The target was a DUF7344 domain-containing protein from Halobacteriales, possibly a single domain of it.

Target sequence: MVADIRSDDRRRRALARLAETERALPVSDLARQVAATERDEGVDDVPTDAVDTVRRDLFETHLPKLTATEVVDYDSQVGTVELATDDERLFADNGS

Starting minibinder: SLSREDEEYLDEKFQDFKNYIRDYIEEFLGDDVDEDYFQEYINEKYKNFKKFMYDFIRLRNLQ

Folding the sequences together gives this model.
């Protein structure tokens, strides 16, 4: 469970951002924050194309898996995502 | 009205999704997982999987 969830860098970064926020985020805001981290840029400096690329990847690959395993809760009517677990193993390694 | 290419792509992604979920269930529940339970779990999650993939296809086609 934990090892496979953390096997993807983008998935790990998305989870870290959700853990820091402690509230539901629009998927587009999550994508911007992840893209900023991946590019080592400020969130306001991330090009729209980069944000869109990350957002599409989250929908295509990561959110289906994270939602199905109840790691996150996705609200399809408002387009938001929120942590649904308190398992700290999902967020370890980034603090060390 | 999905194209044939989009349907083949969704099938590929669905197989990837099922493999991920099987690994999750086996790790979380151990050796007690059987095929009937896995199939029931996958059937329950398929609706949400389709929703994510249709949203992805729709966003792609808007570009």
């Amino acid at each position: 469970m934990v090892a496979d969830i953390r096997s993807d860098d983008r998935r790990r970064r998305a989870l870290a951002r959700l853990a820091e926020t402690e509230r539901a985020l629009p998927v587009s805001d999550l994508a911007r924050q992840v893209a900023a981290t991946e590019r080592d840029e400020g969130v306001d400096d991330v090009p729209t194309d980069a944000v869109d690329t990350v957002r599409r990847d989250l929908f295509e690959t990561h959110l289906p898996k994270l939602t199905a395993t109840e790691v996150v809760d996705y609200d399809s009517q408002v387009g938001t995502v929120e942590l649904a677990t308190d398992d700290e193993r999902l967020f370890a390694d980034n603090g060390s | 009205s999905l194209s044939r290419e989009d349907e083949e792509y969704l099938d590929e992604k669905f197989q990837d999704f099922k493999n991920y979920i099987r690994d999750y269930i086996e790790e979380f529940l151990g050796d007690d997982v059987d095929e009937d339970y896995f199939q029931e779990y996958i059937n329950e999650k398929y609706k949400n999987f389709k929703k994510f993939m249709y949203d992805f296809i729709r966003l792609r086609n808007l570009q």

All structures and outcomes here were computed, and experiments might show otherwise.

The first trial was D55E, in the binder's second helix, where the aspartate only grazed target F59. The edit was predicted to strengthen binding greatly and was kept. The glutamate packed against that ring, and binder L59 gained contact with target R56. The extra methylene probably supplied the reach that aspartate lacked.

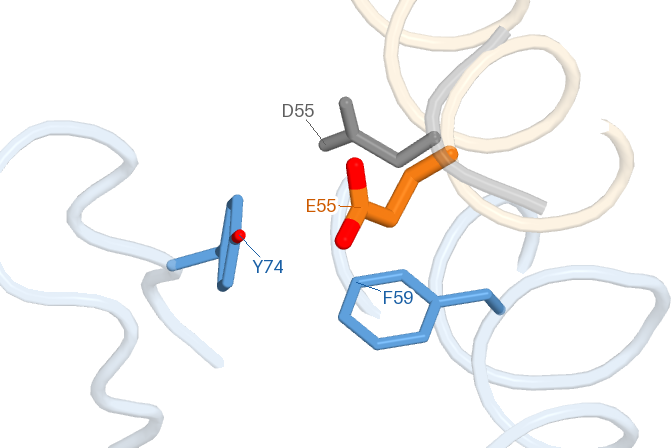
D55E beside target F59 and Y74, with the old side chain gray, the new one orange and target residues blue. Throughout, dashed lines are the polar contacts of just the one model drawn; the discussion ignores those that don't recur across predictions.

Next came N48T with L59I, both in the second helix. N48 had no lasting contact, while L59 lay against target R56 and F59. The pair was predicted to be very damaging and was dropped. T48 reached target T67 and A68, but I59 merely brushed target R55, and binder F56 came away from target F59. Lost packing around that ring may have outweighed the new contacts.

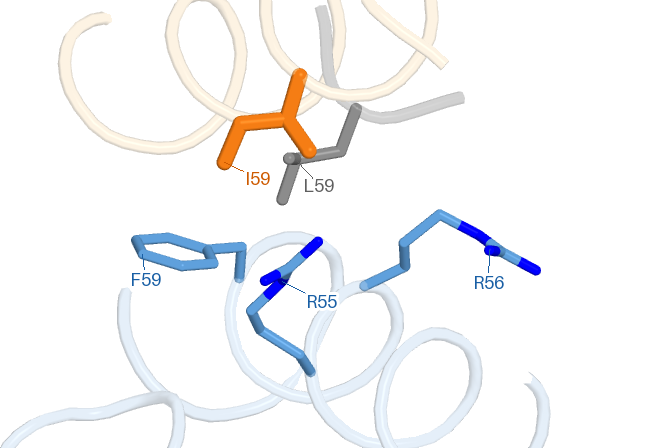
L59I with target R55, R56 and F59.

The third trial combined D16E and Y24T in the first helix. D16 formed a salt bridge with target K65, and Y24 rested on target M1 and T69. This variant was inferior by the score and was set aside. E16 lost the bridge, T24 retained only M1, and binder K13 lost a hydrogen bond to target T61. Threonine was probably too short to cover the tyrosine's patch, though either edit could have been responsible.

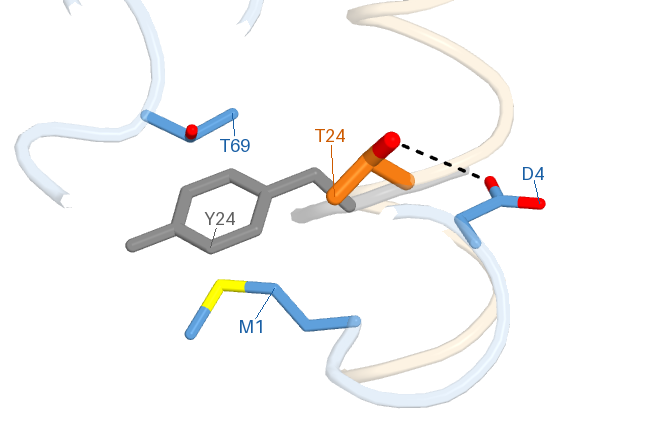
Y24T with target M1, D4 and T69.

Y20I and F28K followed, in the same helix. Y20 lay across target D4, K65 and T69, and F28 touched target M1. Together they were predicted to stabilize the complex, and both entered the best design so far. I20 contacted only K65, but K28 formed a salt bridge with target E70, to which binder Y24 now hydrogen-bonded. Binder K13 traded target T61 for the backbone of E60, and binder D16 and F17 let go of target K65. Engaging the acidic E70 plausibly repaid those losses.

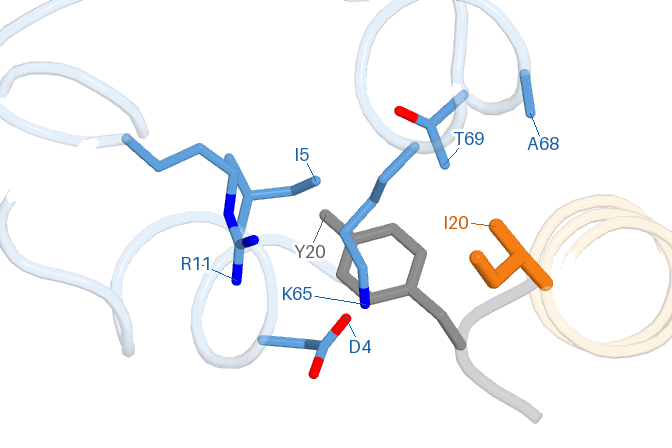
Y20I among target residues including D4, K65, A68 and T69.

In the fifth trial, K45M and M53I altered the second helix, where K45 skimmed target T67 and E70 and M53 leaned on target E60. They were predicted to destabilize the complex severely and were discarded. The binder could no longer be placed reliably, leaving no new contacts to interpret. Removing a positive charge near E70 may have hurt, as may replacing flexible methionine with a β-branched residue.

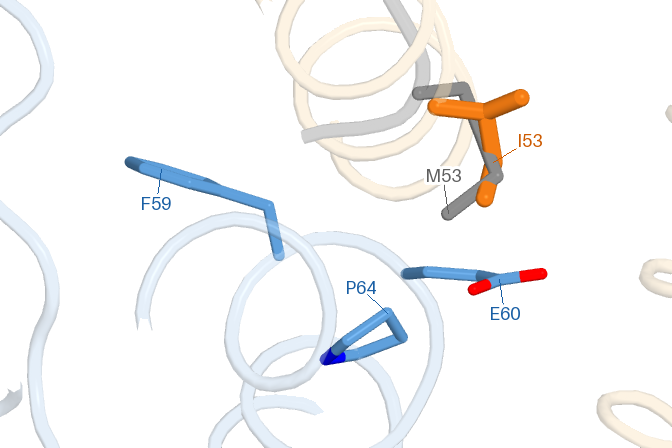
M53I with target F59, E60 and P64.

K50R changed a second-helix lysine that had no persistent contact with the target. It was predicted to be tolerated, without a clear gain, and was not adopted. The arginine found no partner either, as might be expected of a like-for-like swap outside the interface. Binder N48 picked up contacts with target Y74, to no evident benefit.

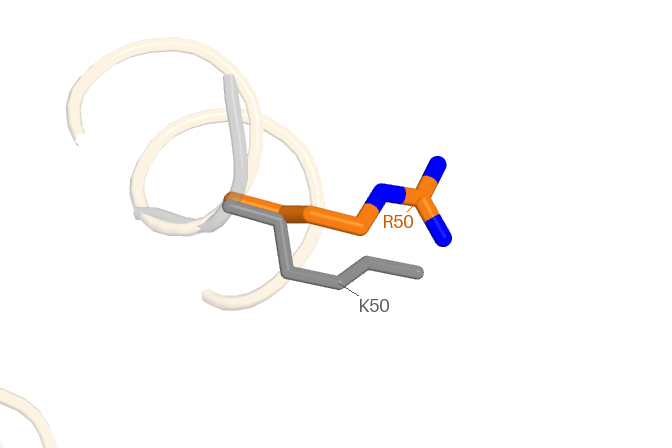
K50R, with no target residue close enough to draw.

The seventh trial paired I20E with E55D, at residues that packed on target K65 and F59, respectively. Binding was predicted to weaken sharply, and both edits were rejected. No dependable binding arrangement emerged. Returning to aspartate presumably gave up the reach gained in the first trial, so the loss could not be pinned on the new charge at position 20.

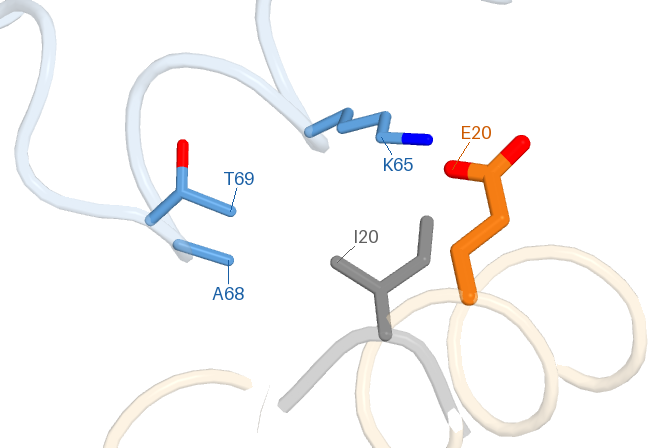
I20E with target K65, A68 and T69.

K51R replaced a second-helix lysine that touched and hydrogen-bonded to target S76. The score was essentially unchanged, so lysine stayed. Arginine also lay against S76 and bonded to its backbone, suggesting that either long, basic side chain could serve beside this loop.

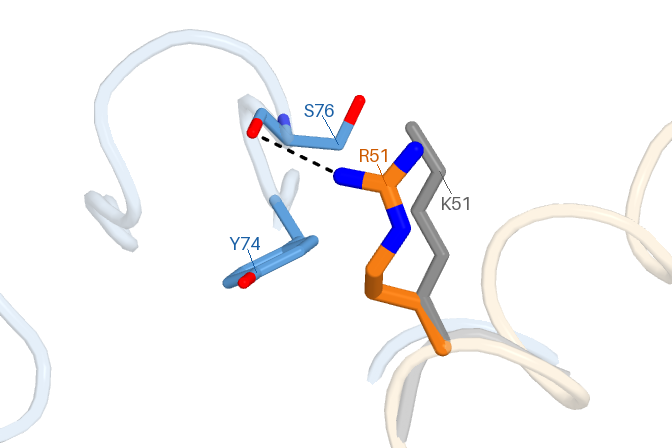
K51R with target Y74 and S76.

Y24L and K45I were tried together next. Y24 covered target M1, T69 and E70 and hydrogen-bonded to the last, while K45 lightly touched target T67 and E70. The combination was predicted to be highly damaging and was abandoned. The binder's position became uncertain. Both edits removed a polar group near E70, and an aliphatic side chain can neither donate a hydrogen bond to a carboxylate nor offset its charge, which may explain the result.

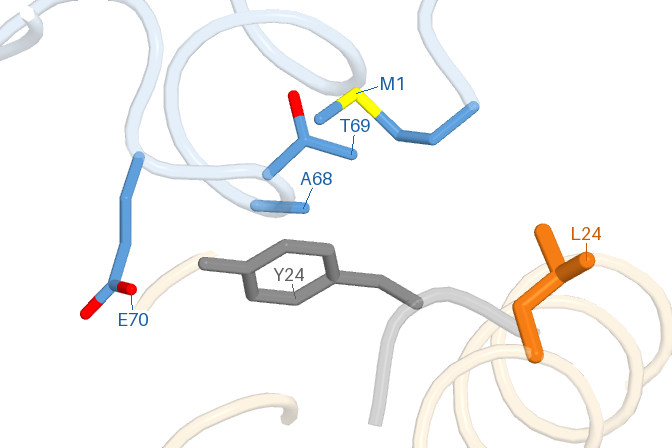
Y24L overlaid on the earlier design's pose, with target M1, A68, T69 and E70.

The tenth trial made I21A in the first helix and F52I in the second. I21 rested on target A68, and F52 sat among target F59, L63, P64, T67 and Y74. The pair was predicted to be advantageous and was carried forward. I52 kept all those neighbors, while A21 hardly reached A68. Binder I20 now packed on A68, binder K45 formed a salt bridge with target E70, and binder N48 bonded to the backbone of target Y74. Binder K51 lost its hydrogen bond to target S76, and M53 loosened from target E60. Smaller side chains perhaps let the helices settle differently, though neither edit was tested alone.

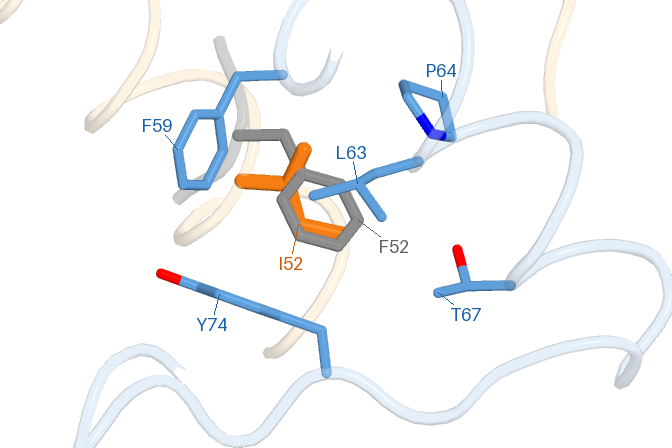
F52I with target F59, L63, P64, T67 and Y74.

M53A was then combined with L59I. By now M53 only grazed target F59, E60 and P64, whereas L59 packed against target R55, R56 and F59. The variant was far inferior by the score and was not kept. A53 had no stable contact, I59 retained the leucine's partners, and binder Q63 lost its packing on target R56. These modest changes did not explain so large a drop, although isoleucine at 59 had now appeared in two poor variants.

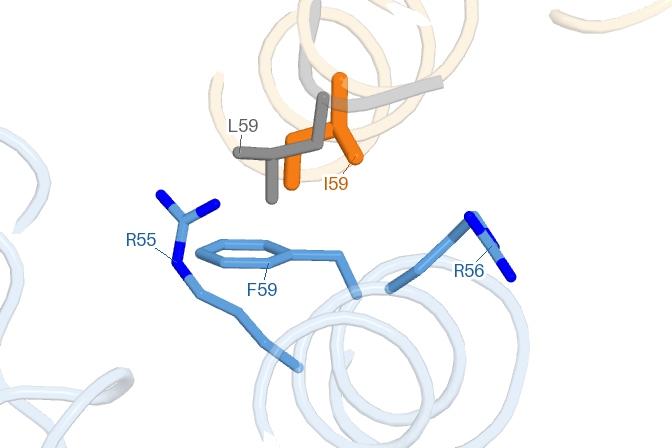
L59I beside target R55, R56 and F59.

The twelfth trial introduced A21Y and N48Y. A21 lay just within reach of target A68, and N48 hydrogen-bonded to the backbone of target Y74. A large destabilization of the complex was predicted, and the edits were dropped. There was no trustworthy placement of the binder. One or both rings may have been too bulky, and the asparagine's amide was gone as well.

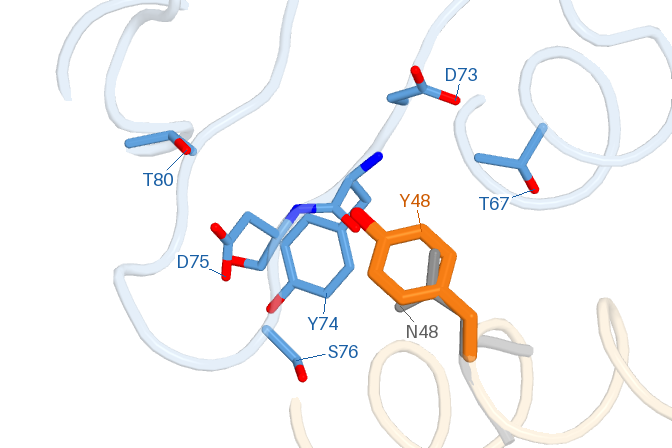
N48Y overlaid on the earlier design's pose, with target residues including T67, Y74 and S76.

R58W changed an arginine late in the second helix that sat near the like charge of target R55. It was predicted to leave binding about the same and was not retained. Tryptophan made no lasting contact, and binder E55 lost its salt bridge to R55. That loss may have canceled any relief from repulsion.

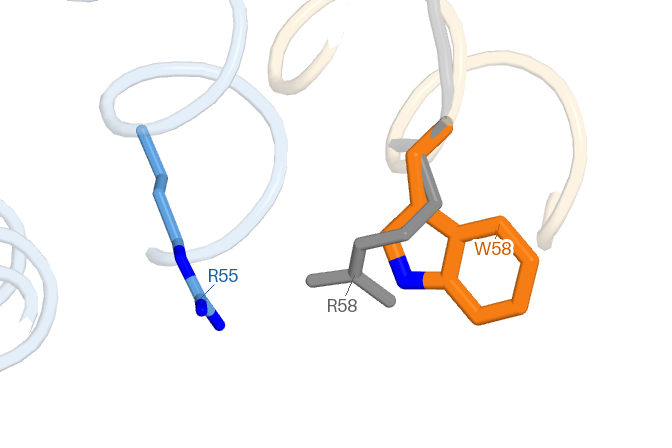
R58W with target R55.

E27H altered a first-helix glutamate that packed on target M1 and hydrogen-bonded to its backbone. The edit was predicted to be tolerated but offered no advantage, so glutamate remained. Histidine only brushed M1, suggesting that this grip on the target's probably mobile N-terminus contributed little.

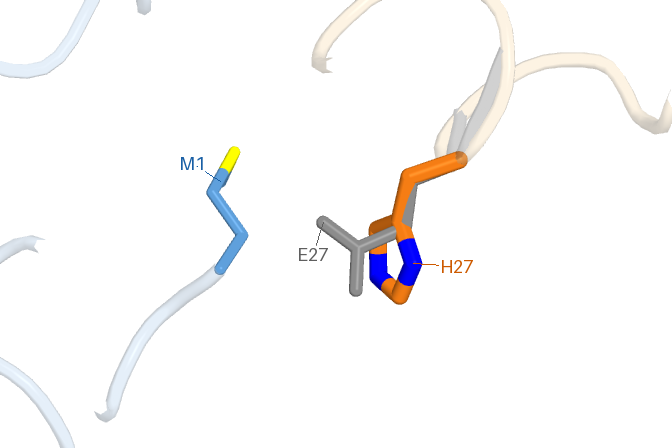
E27H with target M1.

E7Q, in the first helix, and D34S, in the loop between the helices, replaced acids with no regular target contact. The score hardly moved, and neither was adopted. The new residues also stayed clear of the target, so their lack of charge apparently mattered little.

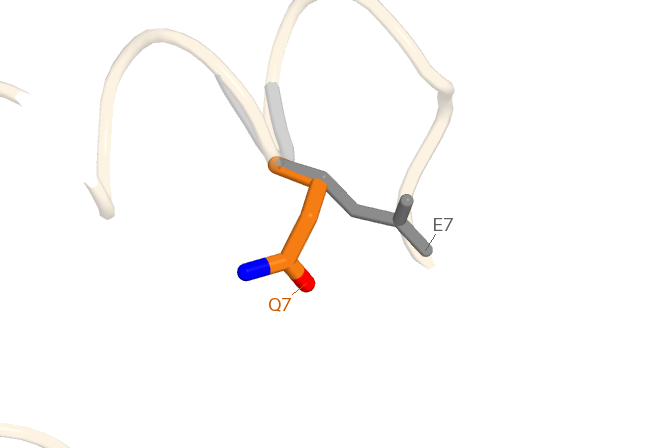
E7Q, with no target residue near enough to show.

L59E put an acid in place of the leucine lying against target R55, R56 and F59. It was predicted to weaken binding, and leucine was retained. The glutamate still packed on both arginines and formed a salt bridge with R55, but it lost the F59 ring. Binder I52 also lost target T67, while binder F49 gained target P64. Nonpolar cover for the ring seemed to be worth more than the added ion pair.

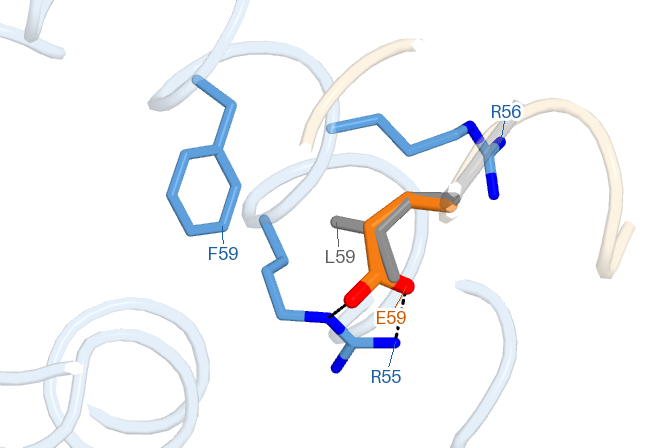
L59E with target R55, R56 and F59.

The best design overall came from the tenth trial and carried Y20I, I21A, F28K, F52I and D55E. It was far superior to the start by the score, with a confidently modelled interface.

Final minibinder: SLSREDEEYLDEKFQDFKNIARDYIEEKLGDDVDEDYFQEYINEKYKNFKKIMYEFIRLRNLQ

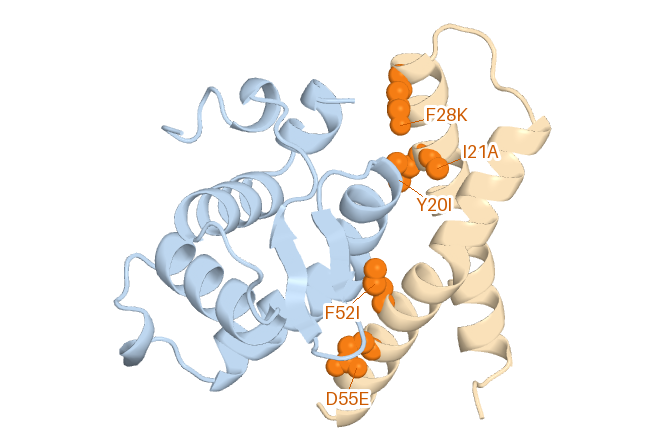
The final complex, with the target pale blue, the binder pale orange and side chains that differ from the start as orange spheres.

The predictions favored a binder that covered the target's nonpolar patch at F59, L63, P64, T67 and Y74. Binder I52 sat at its center, with F17 on target P64 and A68, and F56 and L59 on target F59. The clearest preferences, from single edits, were glutamate over aspartate at 55, long enough to reach the ring, and leucine over glutamate at 59. Evidence from paired edits favored hydrogen-bond donors and positive charges around target E70, supplied by binder Y24, K28 and K45. It also favored modest nonpolar residues at 20 and 21, asparagine at 48 and methionine at 53.

The combinations to avoid included those that stripped polar groups from 24 and 45, put tyrosines at 21 and 48, or placed isoleucine at 59. Binder positions 7, 27, 34, 50, 51 and 58 accepted the substitutions tried with little predicted effect.